Biochemist: The target is the phosphocarrier protein NPr from Klebsiella oxytoca: MTVKQTVEISNKLGMHARPAMKLFELMQNYDAEVLLRNDEGTVAEANSVIALLMLDSAKGRQIEIEANGPQEVEALAAVIALFNAGFDED

The starting antibody Fv is: VH: EVQLVESGGGLVQPGGSLRLSCAASGFTFSEYHMNWVRQAPGKGLEWVGEIRSKENKYTTHYAESVKGRFTISRDDSKNSLYLQMNSLKTEDTAVYYCARRGYDESGNIFFDGGFDPWGQGTTVTVSS VL: DIVMTQTPLSLSVTPGQPASISCKSSQSLLLPIGINFLNWVLQKPGQSPQRLIYEASNRDSGVPDRFSGSGSGTDFTLKISRVEAEDVGVYYCMQVVRLYTFGQGTKLEIK

Computed backbone of the complex, before any changes:
């Protein structure tokens, strides 16, 4: 069973370049693969800004986050916290 | 009813090899990460390694003390976990437990992370 | 690696008296979601280990309420309010944040 959690996008502008860059930068701290899936089934590696932008997800949309690796627990918790903080926007 | 039963322990000389097995029952084995933990005589518990579930592509992680010498594998069709131990040293003498990684079933986050259940253990003795 | 340090390593307690075991981690086990990823494990004499407490303070199914876990970050405590003969064994703390590491164990005996 993969560690995973669903979060809601809470920042006004949704998943645009700044949140995508924050996620990419956050992932550099963890030895884990993190995947984001939108409610349309599009999957993005958190380590790819371009893939994150292609999620094309607005405020209020649901994102499933899953993590795999030695630091999967730490990585998943950090990503959840970043979503819950609205990417420090607004 | 969930059970883990280890086997394959025995006496082996330093530099030798040994293969341990763990037979699982009472749960969907392919869905769970599986672990080996050992306990040297009169000592505490030491994590040896983990093999991830099928969904996580069977990736493995090892304690530094055994990396390069031990290999964890599994056969989901046989509900079996294996530990291949090569280049054995006297400090590898221990009881070896298999353990299932536990998960929280409440649904939002699976951060339980502990081990439940544990097997009964099998004894490996590395001695000249 | 996250190093787990237990004190004391051995504890002898009169039945009916309390017991307290400390566990310290080399790094915080409190993650940004507000949860501490610390387990307590009991190994009774001649038995396999069994999970006792998860997430620092939640008792596993069937664990008596005389057992309580507390603490946060790097400092954790397991308390037994009134020790009984069946509580003898070795208690381990275990971090589950980055793979797995056990403390050295605390042997609890009845005197």
């Amino acid at each position: 069973m993969t560690v995973k959690q669903t979060v809601e996008i809470s920042n006004k502008l949704g998943m645009h370049a700044r949140p995508a860059m924050k996620l990419f930068e956050l992932m550099q701290n963890y030895d884990a693969e993190v995947l984001l899936r939108n409610d349309e089934g599009t999957v993005a590696e958190a380590n790819s800004v371009i893939a994150l932008l292609m999620l094309d997800s607005a405020k209020g949309r649901q994102i499933e986050i899953e993590a795999n690796g030695p630091q999967e627990v730490e990585a998943l918790a950090a990503v959840i916290a970043l979503f819950n903080a609205g990417f420090d926007e607004d | 009813e969930v059970q883990l039963v280890e086997s394959g322990g025995g006496l082996v000389q330093p530099g030798g090899s040994l293969r341990l097995s763990c037979a699982a029952s009472g749960f969907t084995f392919s869905e769970y990460h599986m672990n080996w933990v050992r306990q040297a005589p009169g000592k505490g518990l030491e994590w040896v390694g983990e093999i991830r579930s099928k969904e996580n592509k069977y990736t493995t992680h090892y304690a530094e003390s055994v990396k390069g010498r031990f290999t964890i594998s599994r056969d989901d069709s046989k509900n079996s976990l294996y530990l291949q131990m090569n280049s054995l040293k006297t400090e590898d003498t221990a009881v070896y437990y298999c353990a299932r990684r536990g998960y929280d079933e409440s649904g939002n986050i699976f951060f339980d992370g502990g081990f439940d259940p544990w097997g009964q253990g099998t004894t490996v003795t590395v001695s000249s | 690696d996250i190093v787990m340090t237990q004190t004391p390593l051995s504890l002898s307690v009169t039945p009916g008296q309390p017991a307290s075991i400390s566990c310290k981690s080399s790094q915080s086990l409190l993650l940004p979601i507000g949860i501490n990823f610390l387990n307590w494990v009991l190994q009774k004499p001649g038995q396999s280990p069994q999970r006792l407490i998860y997430e620092a303070s939640n008792r596993d199914s069937g664990v008596p309420d005389r057992f309580s876990g507390s603490g946060s970050g790097t400092d954790f405590t397991l308390k037994i309010s009134r020790v009984e003969a069946e509580d003898v064994g070795v208690y381990y703390c275990m971090q589950v944040v980055r793979l797995y590491t056990f403390g050295q164990g605390t042997k609890l005996e009845i005197k």

Structural biologist: All structures and binding changes here are computed predictions, unconfirmed by measurement.

Biochemist: Numbering each chain sequentially, what does heavy G102→H + heavy I109→Y do?

Structural biologist: It is expected to give a stronger binder, and both mutations stay. In CDR-H3, heavy I109 only grazes target K4 and Q5, whereas the larger tyrosine rests against target Q5 and I80, spanning a strand and a helix. Heavy 102 makes no lasting contact either way, so the tyrosine is the likelier contributor, though it is not tested alone.

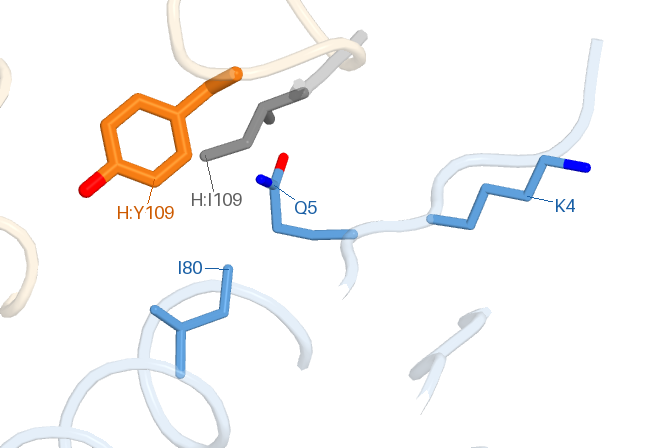
Heavy I109→Y, with the old side chain gray, the new one orange, and target K4, Q5 and I80 blue. The close-ups each come from a single predicted structure, whose polar contacts are dashed; the text counts only contacts that most of the models share.

Biochemist: What about heavy Y32→W + light P32→M?

Structural biologist: The score is about level, so neither is kept. Heavy W32 in CDR-H1 settles against target M1, and light M32 in CDR-L1 against target A78 and A81, where the old residues only brushed. The added packing brings no evident gain.

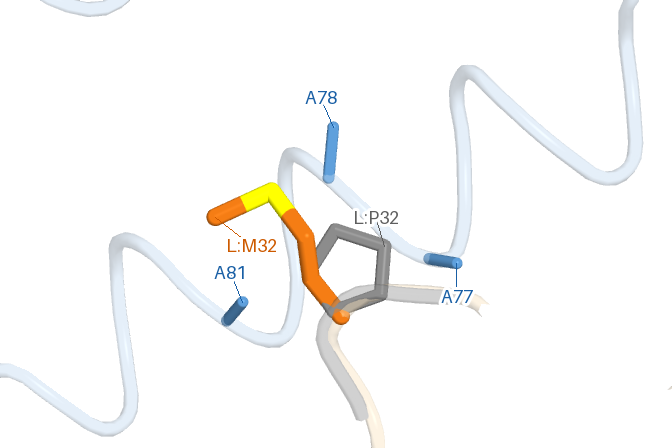
Light P32→M beside target A77, A78 and A81.

Biochemist: And heavy E31→D + heavy F111→Y?

Structural biologist: This variant is superior by the score and becomes the best design so far. Heavy D31 keeps the backbone-to-backbone hydrogen bond with target M1 and adds packing there, while heavy S53 gains a hydrogen bond to that residue's backbone. Heavy F111 lay against target V3, V73, L76 and I80, but the tyrosine merely skims target Q5. The closer fit around target M1 may outweigh that lost hydrophobic contact.

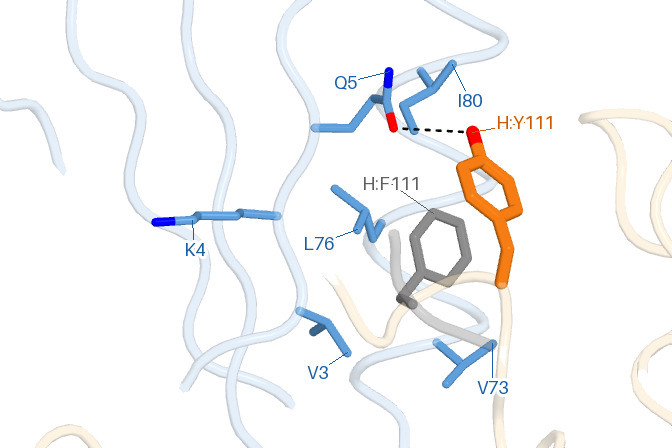
Heavy F111→Y with target V3, Q5, V73, L76 and I80.

Biochemist: How does heavy E55→A + heavy N108→D fare?

Structural biologist: A weaker binder is expected, so it is dropped. Alanine in CDR-H2 removes a negative charge near target E66, but trades a hydrogen bond to the target M1 backbone for simple packing. Heavy R52 also loses its bond to target G69. Heavy 108 remains at the margin, forming no salt bridge with target K4. The lost hydrogen bonds may cost more than the relieved repulsion returns.

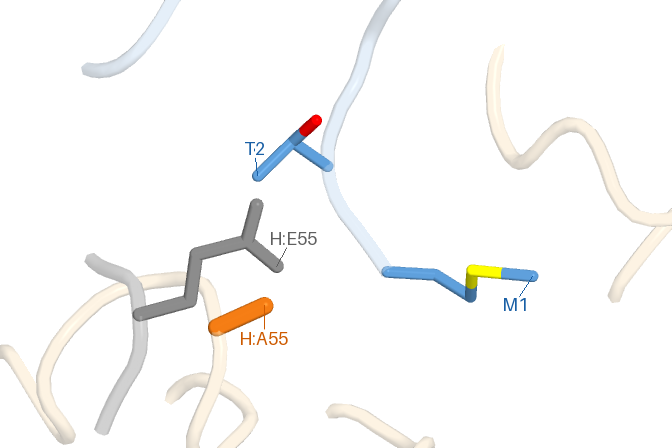
Heavy E55→A near target M1 and T2.

Biochemist: What happens with heavy Y111→T + light L31→Y?

Structural biologist: It is inferior by the score and is set aside. Light Y31 covers target V73, E74 and A77 just as leucine did, and heavy 111 still makes only glancing contact. Light I33, however, loses target A77 and I80, perhaps because the bulkier ring nearby shifts CDR-L1.

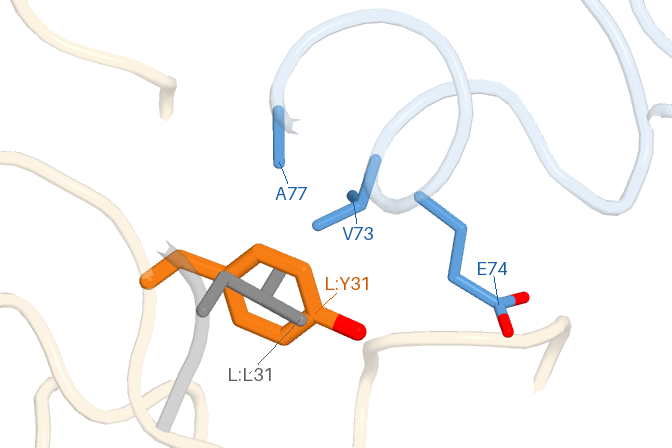
Light L31→Y at target V73, E74 and A77, with the old binder overlaid on the new pose.

Biochemist: And heavy N108→Y + heavy F110→L?

Structural biologist: That is expected to be a weaker binder, and neither mutation stays. Heavy 108 goes from grazing target K4 and Q5 to lying against both, with a hydrogen bond to the lysine's backbone. But heavy F110 covered target V73, L76, A77 and I80, and leucine reaches only the first two. This hydrophobic helix face seems to prefer the broad ring.

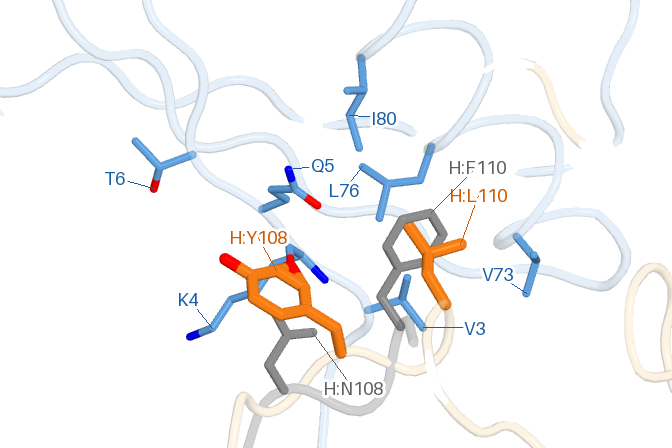
Heavy N108→Y + heavy F110→L with target K4, Q5, V73, L76 and I80.

Biochemist: What comes of heavy Y32→H + heavy G113→L?

Structural biologist: By the score it is slightly superior, and both carry forward. Heavy H32 brushes target M1 as the tyrosine did, and heavy L113 just reaches target V73, where glycine had no stable contact. Heavy Y109 gains packing with target M1, while heavy S53 loses its hydrogen bond there. These small exchanges point to no single cause.

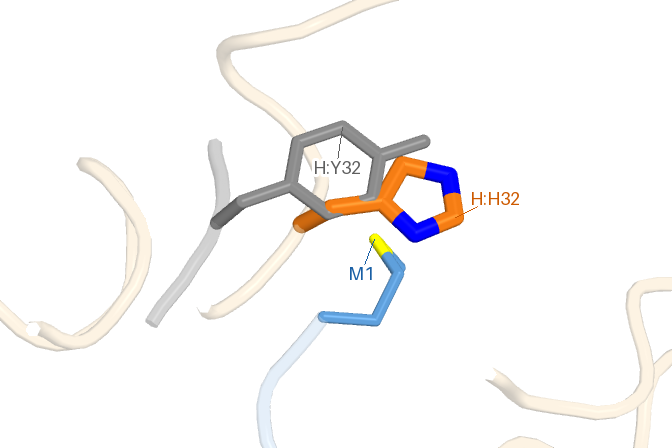
Heavy Y32→H beside target M1.

Biochemist: How about heavy S106→T + heavy D112→G?

Structural biologist: It is probably inferior by the score, so the best design so far stands. Neither CDR-H3 position holds the target before or after. Heavy D31 and Y109 lose packing with target M1, and the tyrosine also with target K4, suggesting an indirect effect through loop shape.

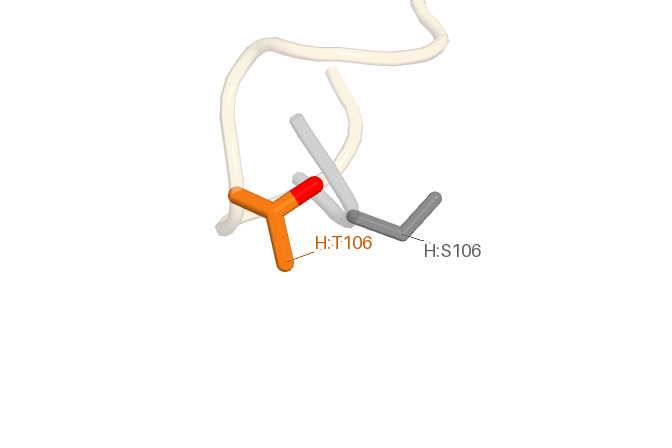
Heavy S106→T, with no target residue near enough to draw.

Biochemist: What does heavy L113→Y + light V96→E give?

Structural biologist: A far weaker binder is expected, and it is discarded. Both old residues sit at the edge of target V73. The variant cannot be placed reliably on the target, so its contacts are unknown. A large ring or a charge beside that hydrophobic residue could plausibly disrupt the fit.

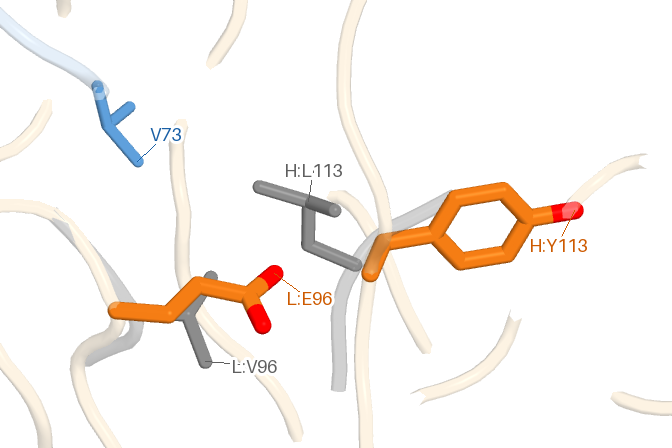
Heavy L113→Y + light V96→E near target V73.

Biochemist: And heavy D31→I + light R98→H?

Structural biologist: This one is far inferior by the score and is not kept. Heavy D31 held target M1, while light R98 in CDR-L3 lay against target Q71 and formed a salt bridge with target E74. No dependable binding arrangement emerges for the variant. Histidine, shorter and mostly neutral, would struggle to replace that bridge, though the isoleucine may share the blame.

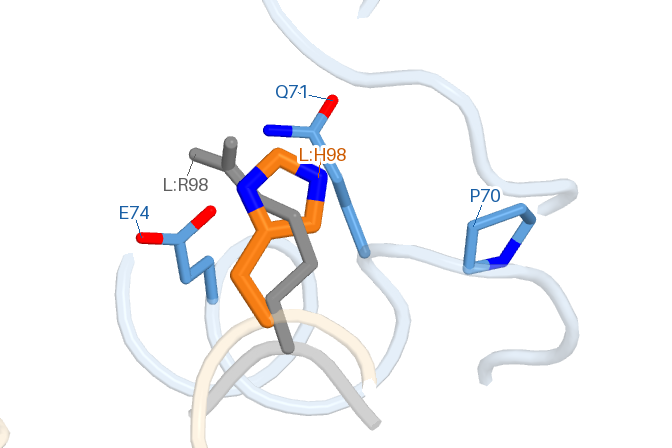
Light R98→H with target P70, Q71 and E74.

Biochemist: What about heavy D112→G + heavy G114→T?

Structural biologist: It is expected to be a stronger binder and is now the best design so far. Neither position makes lasting target contact, before or after. Yet heavy H32 closes onto target M1, and heavy Y103 gains a hydrogen bond to that residue's backbone and packing with target V3. Moving the flexible glycine may reshape CDR-H3. Heavy D112→G was also in the probably inferior pairing with heavy S106→T, so its partner mutation seems to matter.

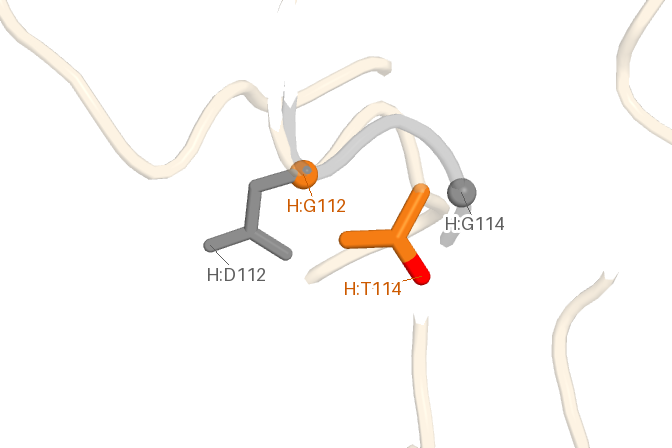
Heavy D112→G + heavy G114→T, with no target residue close enough to show.

Biochemist: How does heavy G107→D + light I33→W compare?

Structural biologist: The score rates it inferior, so both are dropped. Tryptophan keeps the isoleucine's contacts with target A77 and I80 and adds target L76. Heavy G107 skimmed target K4, but the aspartate finds no stable partner. Heavy D31, Y103 and Y109 each lose a contact with target M1, which new hydrogen bonds nearby apparently fail to offset.

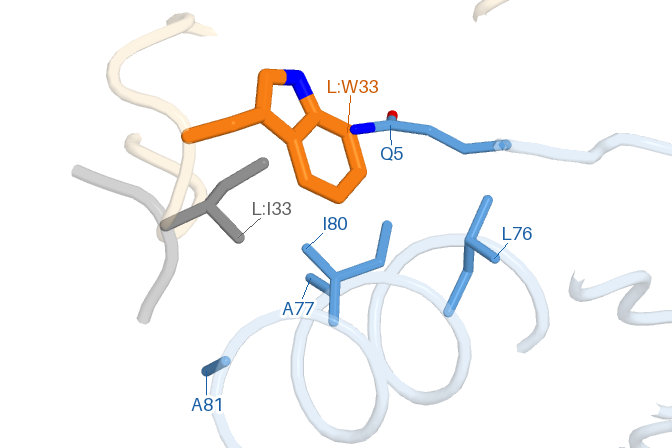
Light I33→W with target L76, A77 and I80.

Biochemist: And heavy D31→K + heavy E55→S?

Structural biologist: Predicted binding is essentially unchanged, and neither is adopted. Heavy K31 loses packing with target M1 but keeps the backbone hydrogen bond, which needs no particular side-chain charge. Heavy S55 gives up a hydrogen bond to target T2 while removing the repulsion from target E66, and those effects may cancel.

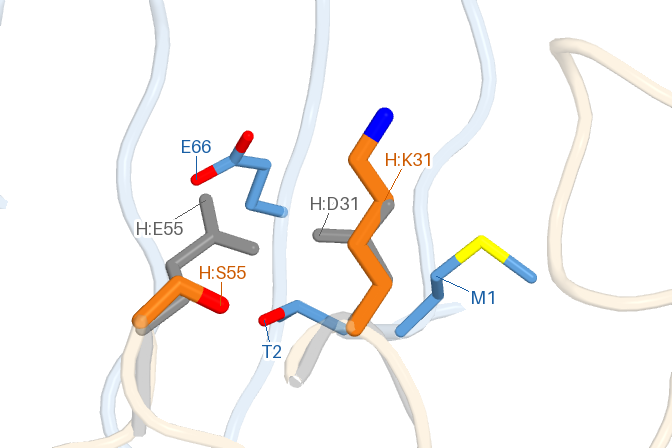
Heavy D31→K + heavy E55→S near target M1, T2 and E66.

Biochemist: What happens with heavy R52→N + light P32→M?

Structural biologist: The variant is expected to be a far weaker binder and is rejected. Heavy R52 made a hydrogen bond with target N68 and a salt bridge with target E72. The short, neutral asparagine engages target M1 instead, and heavy D31 and H32 lose their hold there. Light P32 lay against target A77, A78 and A81, while methionine keeps only the middle one. Since light P32→M appeared in an earlier level variant, losing the arginine is the likelier cause, although the background differs.

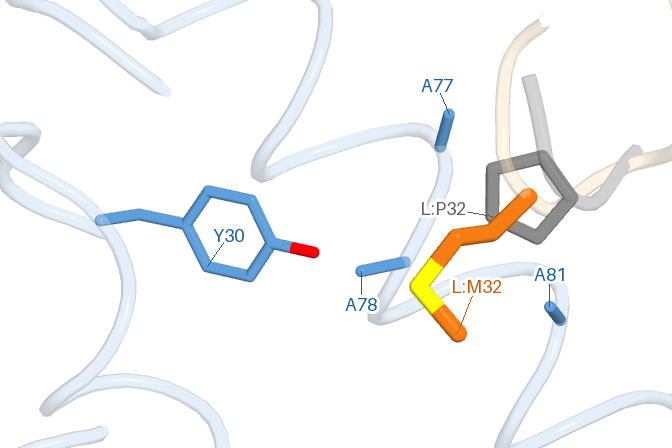
Light P32→M with target Y30, A77, A78 and A81.

Biochemist: Which design is best overall?

Structural biologist: The one carrying heavy E31→D + Y32→H + G102→H + I109→Y + F111→Y + D112→G + G113→L + G114→T, with the light chain unchanged. It is far superior to the start by the score, and its interface is confidently predicted: VH: EVQLVESGGGLVQPGGSLRLSCAASGFTFSDHHMNWVRQAPGKGLEWVGEIRSKENKYTTHYAESVKGRFTISRDDSKNSLYLQMNSLKTEDTAVYYCARRHYDESGNYFYGLTFDPWGQGTTVTVSS VL: DIVMTQTPLSLSVTPGQPASISCKSSQSLLLPIGINFLNWVLQKPGQSPQRLIYEASNRDSGVPDRFSGSGSGTDFTLKISRVEAEDVGVYYCMQVVRLYTFGQGTKLEIK

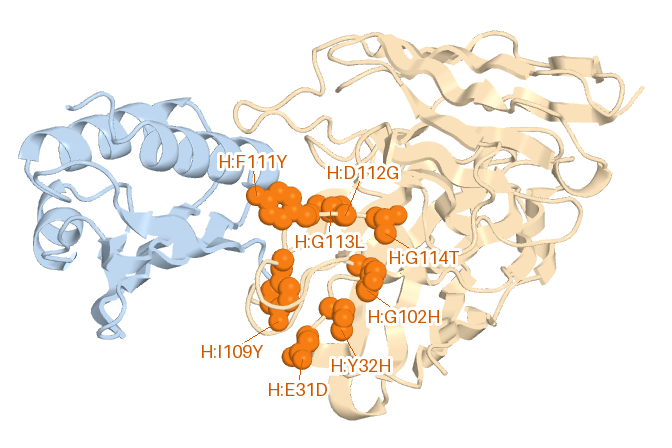
The final complex, with the target pale blue, the binder pale orange and the mutated side chains as orange spheres.

Biochemist: So what does this target want from a binder?

Structural biologist: The predictions favor positive charges facing the helix's glutamates: heavy R52 and R101 at target E72, and light R98 at target E74. The helix's hydrophobic face, including target V73, L76, A77 and I80, suits an aromatic ring at heavy 110, flanked by nonpolar light L31, P32, I33 and F37.

They also favor enclosing target M1 with heavy D31 and the rings of heavy H32, H33, Y103 and Y109. Polar groups on heavy N56, N108 and Y111 supply hydrogen bonds to target N68, T6 and Q5, respectively. Even CDR-H3 positions away from the target appear to matter.

Because the mutations come in pairs, the cautions are inferences: avoid replacing the bridging arginines, shrinking heavy F110, enlarging light L31 or I33, or crowding target V73 with heavy Y113 and light E96 together. Extra contact at one position often brings no predicted gain when established contacts are lost elsewhere.